# Varying a helical minibinder against an FCD domain protein

The target was an FCD domain-containing protein from Hyphomicrobiales. Its binding site was a mostly helical surface, where acidic side chains flanked a stretch of nonpolar and aromatic ones.

Target sequence: MDDATHLIARKTVTMQVTERIRSMILSGELASGEKLKQEKLAARLGVSRVPVREALNQLEAEGLVKVEAHKGAVVSGVSIEALREMYELRALLEPWLIGIAIPAMQPDDFAAAEAILDQMLDKSTQTHWTRLNWAFHHALYTAADRPQTLDILEKLYINTYRHFPVPMRFTIGSEAMDAEHRRILKLCREGNVAEAQAFLKDHIMRGSVSLVERLQRAEPQD

Starting minibinder, 90 residues: GSEELRQLYIRRIRFALYRAERKIRRLEARGDRGPAYDRVRELRDQLREALERLEASPEPDEEVVAEYMRLNLRLIAVQFDFPEEELVRR

Computed backbone of the complex, before any changes:
Amino acid sequence: MDDATHLIARKTVTMQVTERIRSMILSGELASGEKLKQEKLAARLGVSRVPVREALNQLEAEGLVKVEAHKGAVVSGVSIEALREMYELRALLEPWLIGIAIPAMQPDDFAAAEAILDQMLDKSTQTHWTRLNWAFHHALYTAADRPQTLDILEKLYINTYRHFPVPMRFTIGSEAMDAEHRRILKLCREGNVAEAQAFLKDHIMRGSVSLVERLQRAEPQD
Amino acid sequence: GSEELRQLYIRRIRFALYRAERKIRRLEARGDRGPAYDRVRELRDQLREALERLEASPEPDEEVVAEYMRLNLRLIAVQFDFPEEELVRR
Repeated sequence: MDDATHLIARKTVTMQVTERIRSMILSGELASGEKLKQEKLAARLGVSRVPVREALNQLEAEGLVKVEAHKGAVVSGVSIEALREMYELRALLEPWLIGIAIPAMQPDDFAAAEAILDQMLDKSTQTHWTRLNWAFHHALYTAADRPQTLDILEKLYINTYRHFPVPMRFTIGSEAMDAEHRRILKLCREGNVAEAQAFLKDHIMRGSVSLVERLQRAEPQD
Repeated sequence: GSEELRQLYIRRIRFALYRAERKIRRLEARGDRGPAYDRVRELRDQLREALERLEASPEPDEEVVAEYMRLNLRLIAVQFDFPEEELVRR
């Protein structure tokens, strides 16, 4: 038996445990600030403590878990101010990118973006909202040829979405949100740079207001 | 002009290669050598071939551009972890 094959199998289990715990954090099943006891998680998930410990280390590197000196591992809290700043950065970068992208966009760019929007409305894919939403925006900006900026935006999107509760799926799947995305795509297709930039900025800032409102209702305020 | 269009698609295929290679590196860092890993490496190789053909042509090669369009849709699906058949069936 090859030891490398055994190690690969163990990493696969750790990956599944990491994904499960991540889902529990993002859904609110594990609340912000909740202590993450390895033995309790292992029993709950039906696994040994080793993959749980490894999963928590990975989640700490991702910012979803932090180690506190007197509490051990806990679910990281949500910073409303940090979320607002992330949206402000998006509102600065994305209109700049779309302004560069629109004059260079080709029919394949519009087709890719539209295909992603069609998937976002499919009920079978609503559990992938955060990936599809970023995929749509990324597709619009591809023609700008700014890979470093897209890498920065990806981190902003991931960090923002780590805090989305599961009920946000209803907002994302709404016909109003779809209409906004299709309006952005239409403005890109028409080559109307100024209007696309302005609408995109407003779209981003509406998302900020909506997310903050939902988080304030979901979290106890002191 | 046609040279501007050729250069545009050269840049687009190079960016697609960057995206594919980034996905490969992320999967390797996680130890994930499953079907997505095999698929994105296959797409990366096909994109390299398309780039070589376009770079060798003095004019835009419509067949290569069409191939890039198909490959890019498939790359988007793999890059963002959803089934290719759902995206391509549009």

The binder met this surface with its first helix, its third helix and the loop at its tail. Each round mutated the running best and was compared with it. All structures and binding outcomes here came from computation, and none from experiment.

1. Y9N made a far poorer predicted binder than the starting design. The tyrosine, in the binder's first helix, had hydrogen-bonded to target D108, and the variant could not be placed reliably. Asparagine can also donate a hydrogen bond, but it may have been too short to reach.

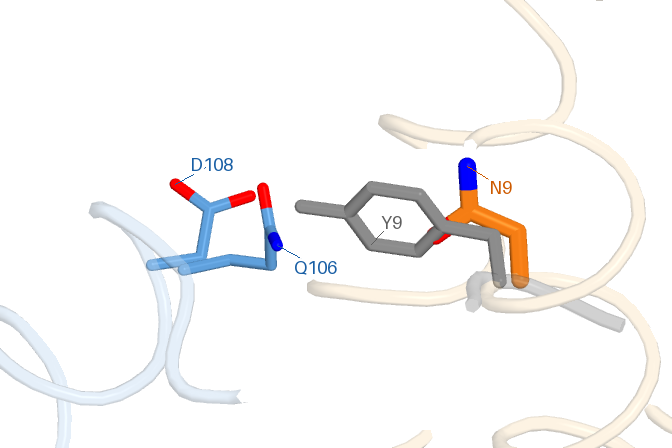
Y9N beside target Q106 and D108, with the old side chain in gray, the new one in orange and target residues in blue. Dashes in these pictures mark polar contacts in a single prediction; the discussion ignores those that don't recur across predictions.

2. Together, R12Y and R90T ranked far worse and left the binding mode uncertain. Binder R12 had formed salt bridges from the first helix to target D108 and D109, while R90 in the tail had paired with target D118. Losing positive charge probably hurt, though the two effects could not be separated.

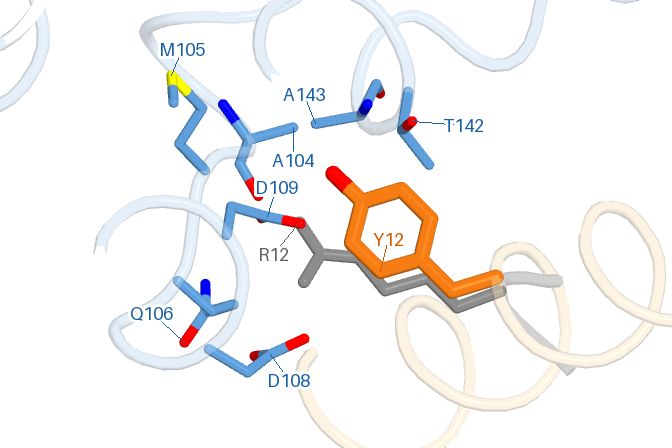
R12Y overlaid on the earlier pose, near target A104, Q106, D108 and D109.

3. F80A was predicted to diminish binding sharply. From the third helix, the phenylalanine had rested against target W134, A135 and H138. No dependable complex emerged with alanine, presumably because a methyl group could not cover that patch.

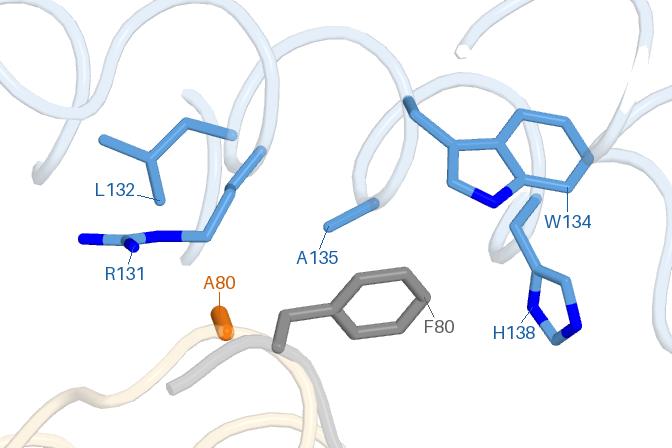
F80A superimposed on the earlier pose, facing target W134, A135 and H138.

4. R12K ranked better and became the running best. Lysine gave up arginine's hydrogen bond to the backbone of target A104 but kept the contact with Q106 and both salt bridges to D108 and D109. Binder Y9 also gained packing against target D108. The charge seemed to matter more than the extra hydrogen bond.

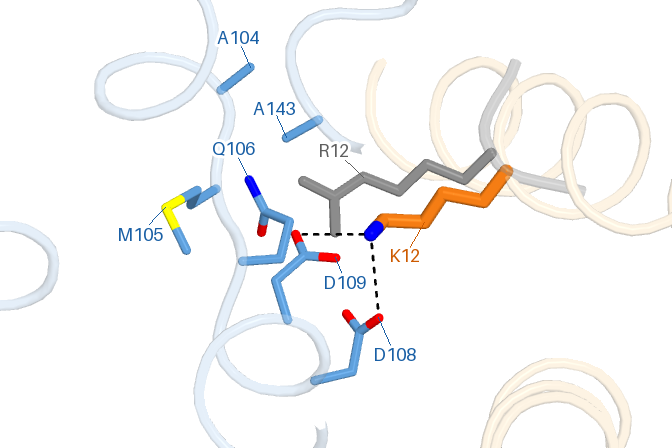
R12K among target A104, Q106, D108 and D109.

5. D81G, in the tail loop, was inferior by the score. Glycine preserved the backbone hydrogen bond to target R131 but lost the aspartate's packing against it. That loss, or a floppier loop, could explain the drop.

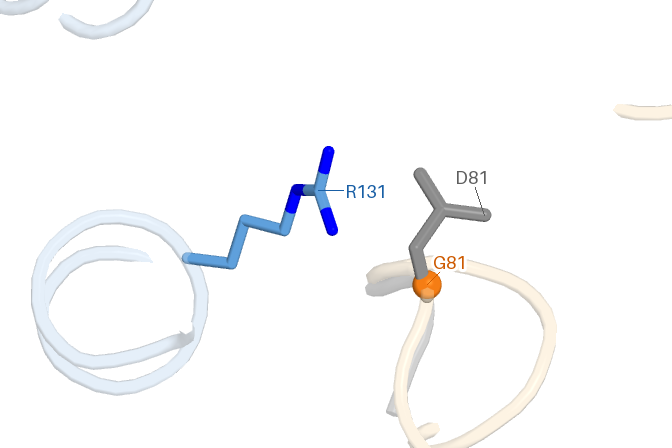
D81G next to target R131.

6. K12M underperformed badly in silico, with no trustworthy placement on the target. Methionine is about as long as lysine but uncharged, so it could not replace the salt bridges to target D108 and D109. This strengthened the case for a positive charge here.

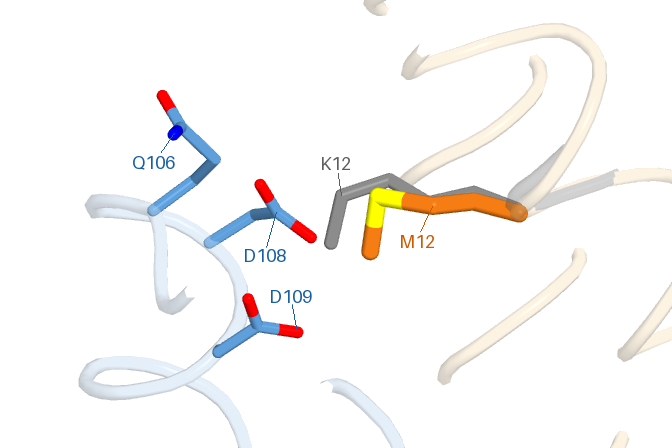
K12M laid over the earlier pose, with target Q106, D108 and D109.

7. Combining R19E with L87Y gave a much poorer predicted binder, whose position was unresolved. R19 in the first helix had leaned on target H138, and L87 in the tail on target A115. A new acid near an acidic surface, a bulkier ring, or both may have been responsible.

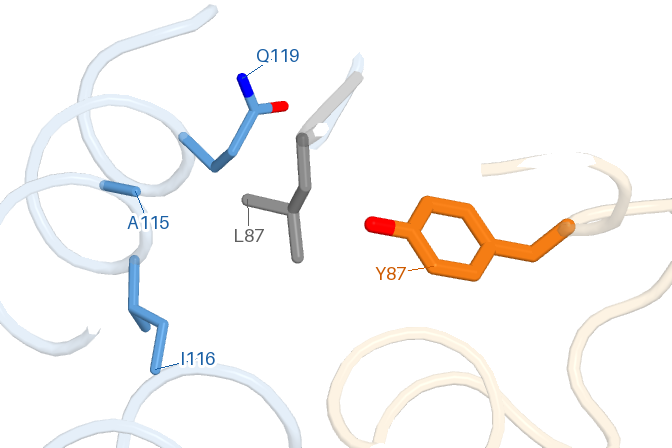
L87Y overlaid on the earlier pose, near target A115, I116 and Q119.

8. R11M and R26S, both in the first helix, ranked far worse as a pair. Binder R11 had only grazed target D145, whereas binder R26 had formed a salt bridge with target E154. Two positive charges went at once, and without a reliable structure neither could be singled out.

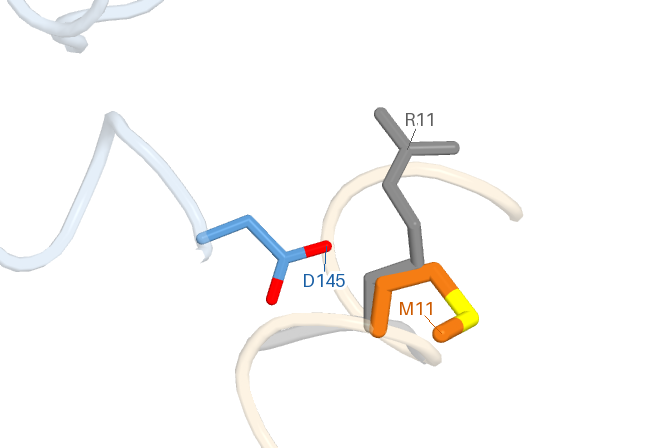
R11M superimposed on the earlier pose beside target D145.

9. F80L was far inferior by the score and produced no convincing complex. Leucine kept the position hydrophobic, so that alone was apparently insufficient. The patch formed by target W134, A135 and H138 seemed to need the size or flat face of a ring.

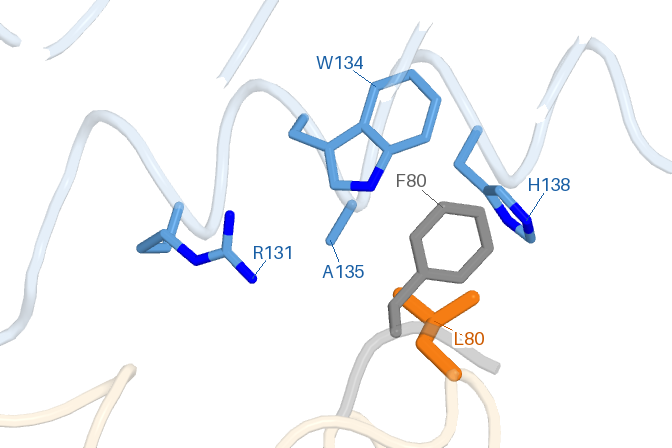
F80L with target R131, W134, A135 and H138.

10. D81E was predicted to diminish binding greatly. The aspartate had lain against target R131 and made a backbone hydrogen bond to it. Glutamate kept the charge, yet the binder found no clear placement, suggesting that the loop accommodated the extra methylene poorly.

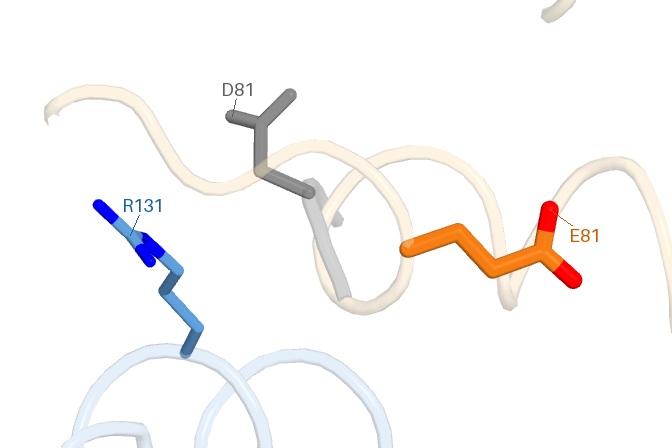
D81E laid over the earlier pose next to target R131.

11. R11H ranked far worse, leaving the pose in doubt. The arginine's faint contact with target D145 did not explain so large a fall. One possibility is that the shorter, mostly neutral histidine weakened a broader attraction to the acidic site.

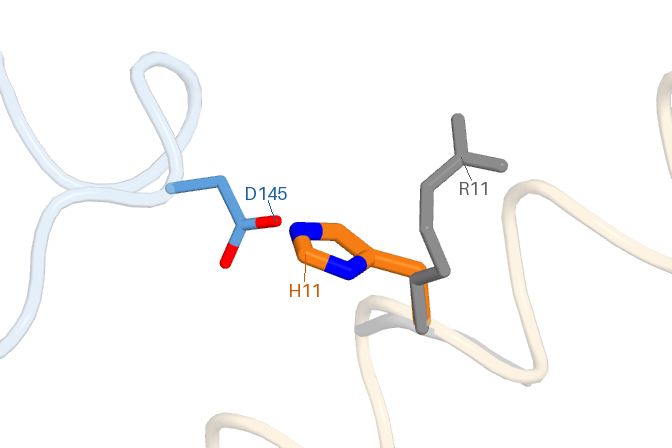
R11H overlaid on the earlier pose near target D145.

12. With I76A, the design underperformed heavily in silico and could not be positioned with confidence. This third-helix isoleucine had packed against target I116. Alanine probably left a gap in that nonpolar contact.

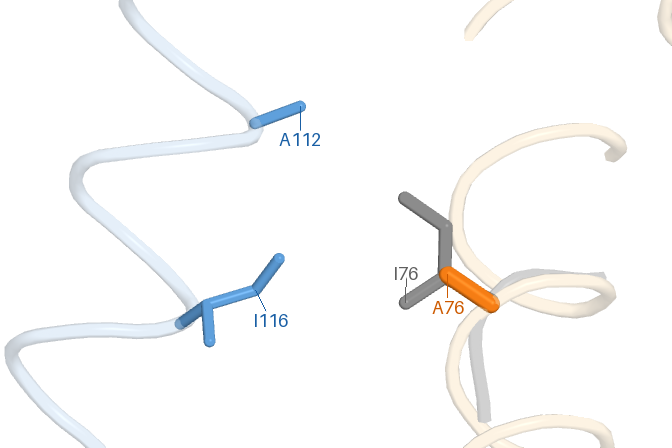
I76A superimposed on the earlier pose, opposite target A112 and I116.

13. Y9N, now made alongside the retained K12, again gave a far poorer predicted binder. Here the tyrosine had both hydrogen-bonded to target D108 and packed against it. The variant's pose was uncertain once more, consistent with a need for the ring's reach.

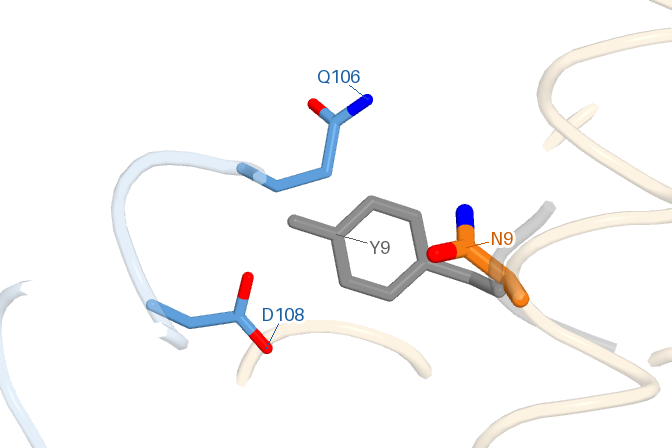
Y9N near target Q106 and D108.

14. E86A outperformed the running best in silico and was carried forward with R12K. This tail position still packed against target Q119 but lost its backbone hydrogen bond to that residue, and binder K12 lost its contact with target Q106. The contacts did not account for the gain, although shedding a negative charge may have helped.

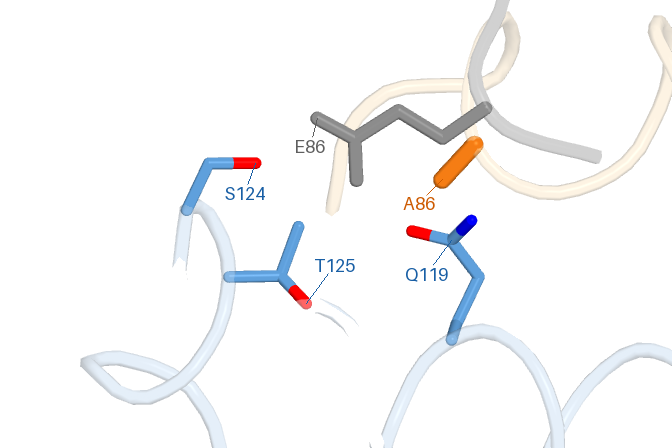
E86A beside target Q119, S124 and T125.

15. The pair R22N and F80D ranked far worse, with no credible binding mode. R22 in the first helix had formed salt bridges with target D151 and E154, while F80D put a charge where a ring had met target W134, A135 and H138. Earlier rounds suggested that losing the ring would suffice, so the cost of R22N remained unknown.

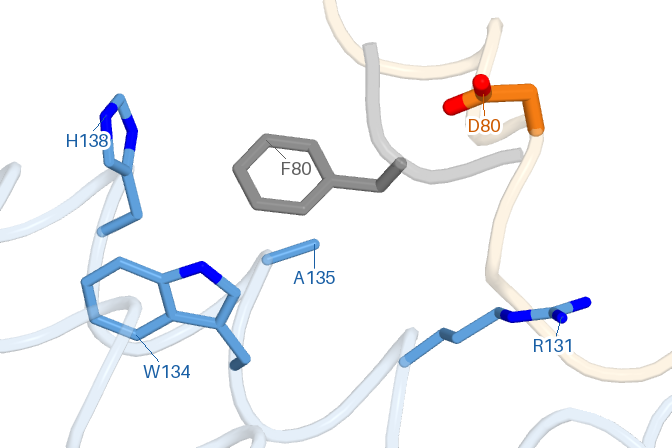
F80D laid over the earlier pose, facing target W134, A135 and H138.

16. R26E with M69A was predicted to boost binding, and both joined the running best. Binder position 26 lost its salt bridge to target E154 and made no lasting contact, while position 69 in the third helix went from packing against target D108 to just brushing it. The pose shifted, bringing binder Y9 against target Q106 and binder F82 against target T127. The new seating may have outweighed the losses, but neither mutation could be credited alone.

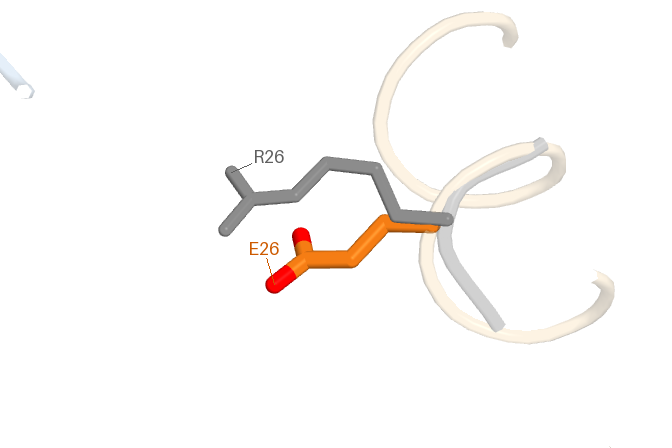
R26E with the old binder overlaid on the new pose, and no target residue near enough to draw.

17. F80Y was inferior by the score. Tyrosine hydrogen-bonded to target W134 and still packed against W134 and A135, but no longer against H138. Binder R11 and D81 gained salt bridges to target D145 and R131, and binder F82 traded target T127 for Q119. Binder Y18 and R22, meanwhile, lost packing against target P147 and D151. The hydroxyl may have disturbed the fit by more than the new polar contacts repaid.

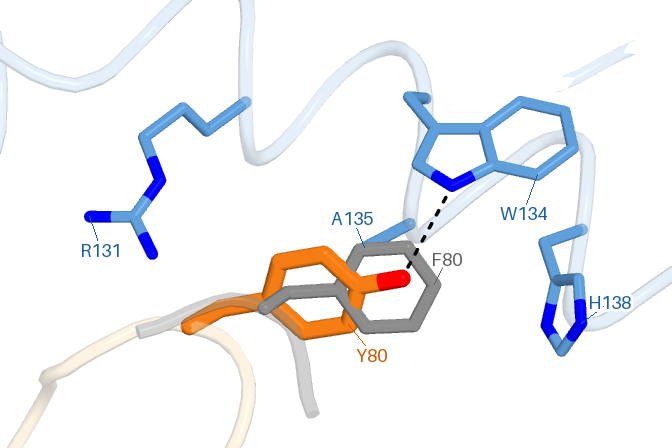
F80Y among target R131, W134, A135 and H138.

18. R11K ranked about level with the running best and was not kept. Lysine turned a marginal contact with target D145 into a salt bridge, while binder F82 lost touch with target T127. Set beside the histidine result, this suggested that either long, positive side chain would serve.

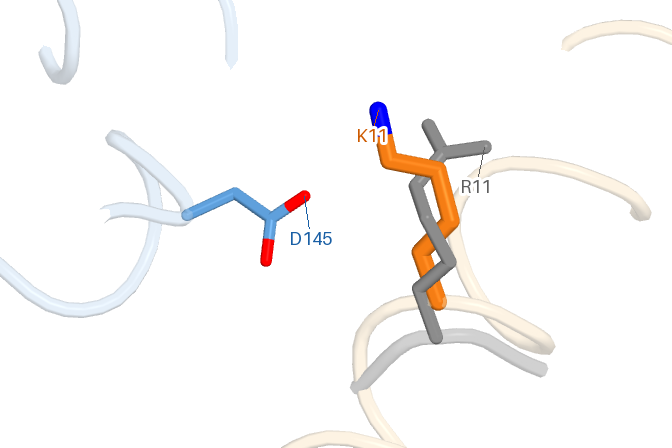
R11K next to target D145.

The overall best was the design from round 16, carrying R12K, R26E, M69A and E86A. It ranked far better than the start, and its interface was predicted with confidence.

Final sequence: GSEELRQLYIRKIRFALYRAERKIRELEARGDRGPAYDRVRELRDQLREALERLEASPEPDEEVVAEYARLNLRLIAVQFDFPEEALVRR

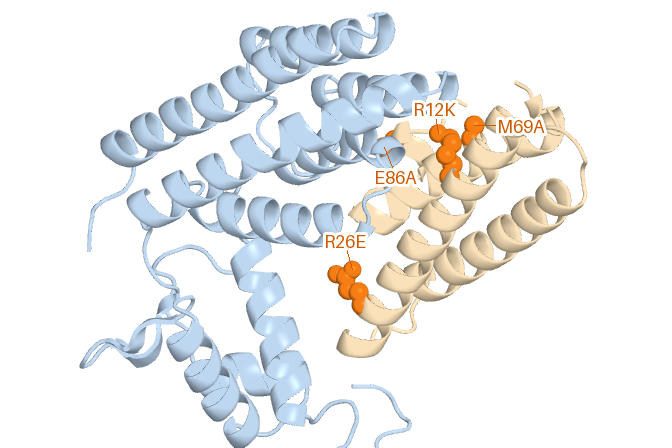
The final complex, with the target in pale blue, the binder in pale orange and the side chains changed by R12K, R26E, M69A and E86A as orange spheres.

Against this target, the predictions favored a nonpolar center with polar and positive residues around it. Binder F80 on target W134, A135 and H138 ranked above every replacement, even tyrosine, and binder I76 appeared to need its bulk against target I116. Near target D108 and D109, the preference was for tyrosine at binder position 9 and a positive charge at 12, with lysine ahead of arginine. Position 11 accepted arginine or lysine, and position 81 did best with aspartate beside target R131.

Binder F15 also packed against target T142, P147 and L150, binder Y18 hydrogen-bonded to target D151, and binder R22 paired with target D151 and E154, though none was tested alone. The predictions argued against shrinking the central hydrophobic side chains, neutralizing binder positions 11 or 12, and lengthening or removing the side chain at 81. They left more freedom at 26, 69 and 86, where better-ranked designs gave up contacts, so an extra hydrogen bond or salt bridge was no guarantee of better predicted binding.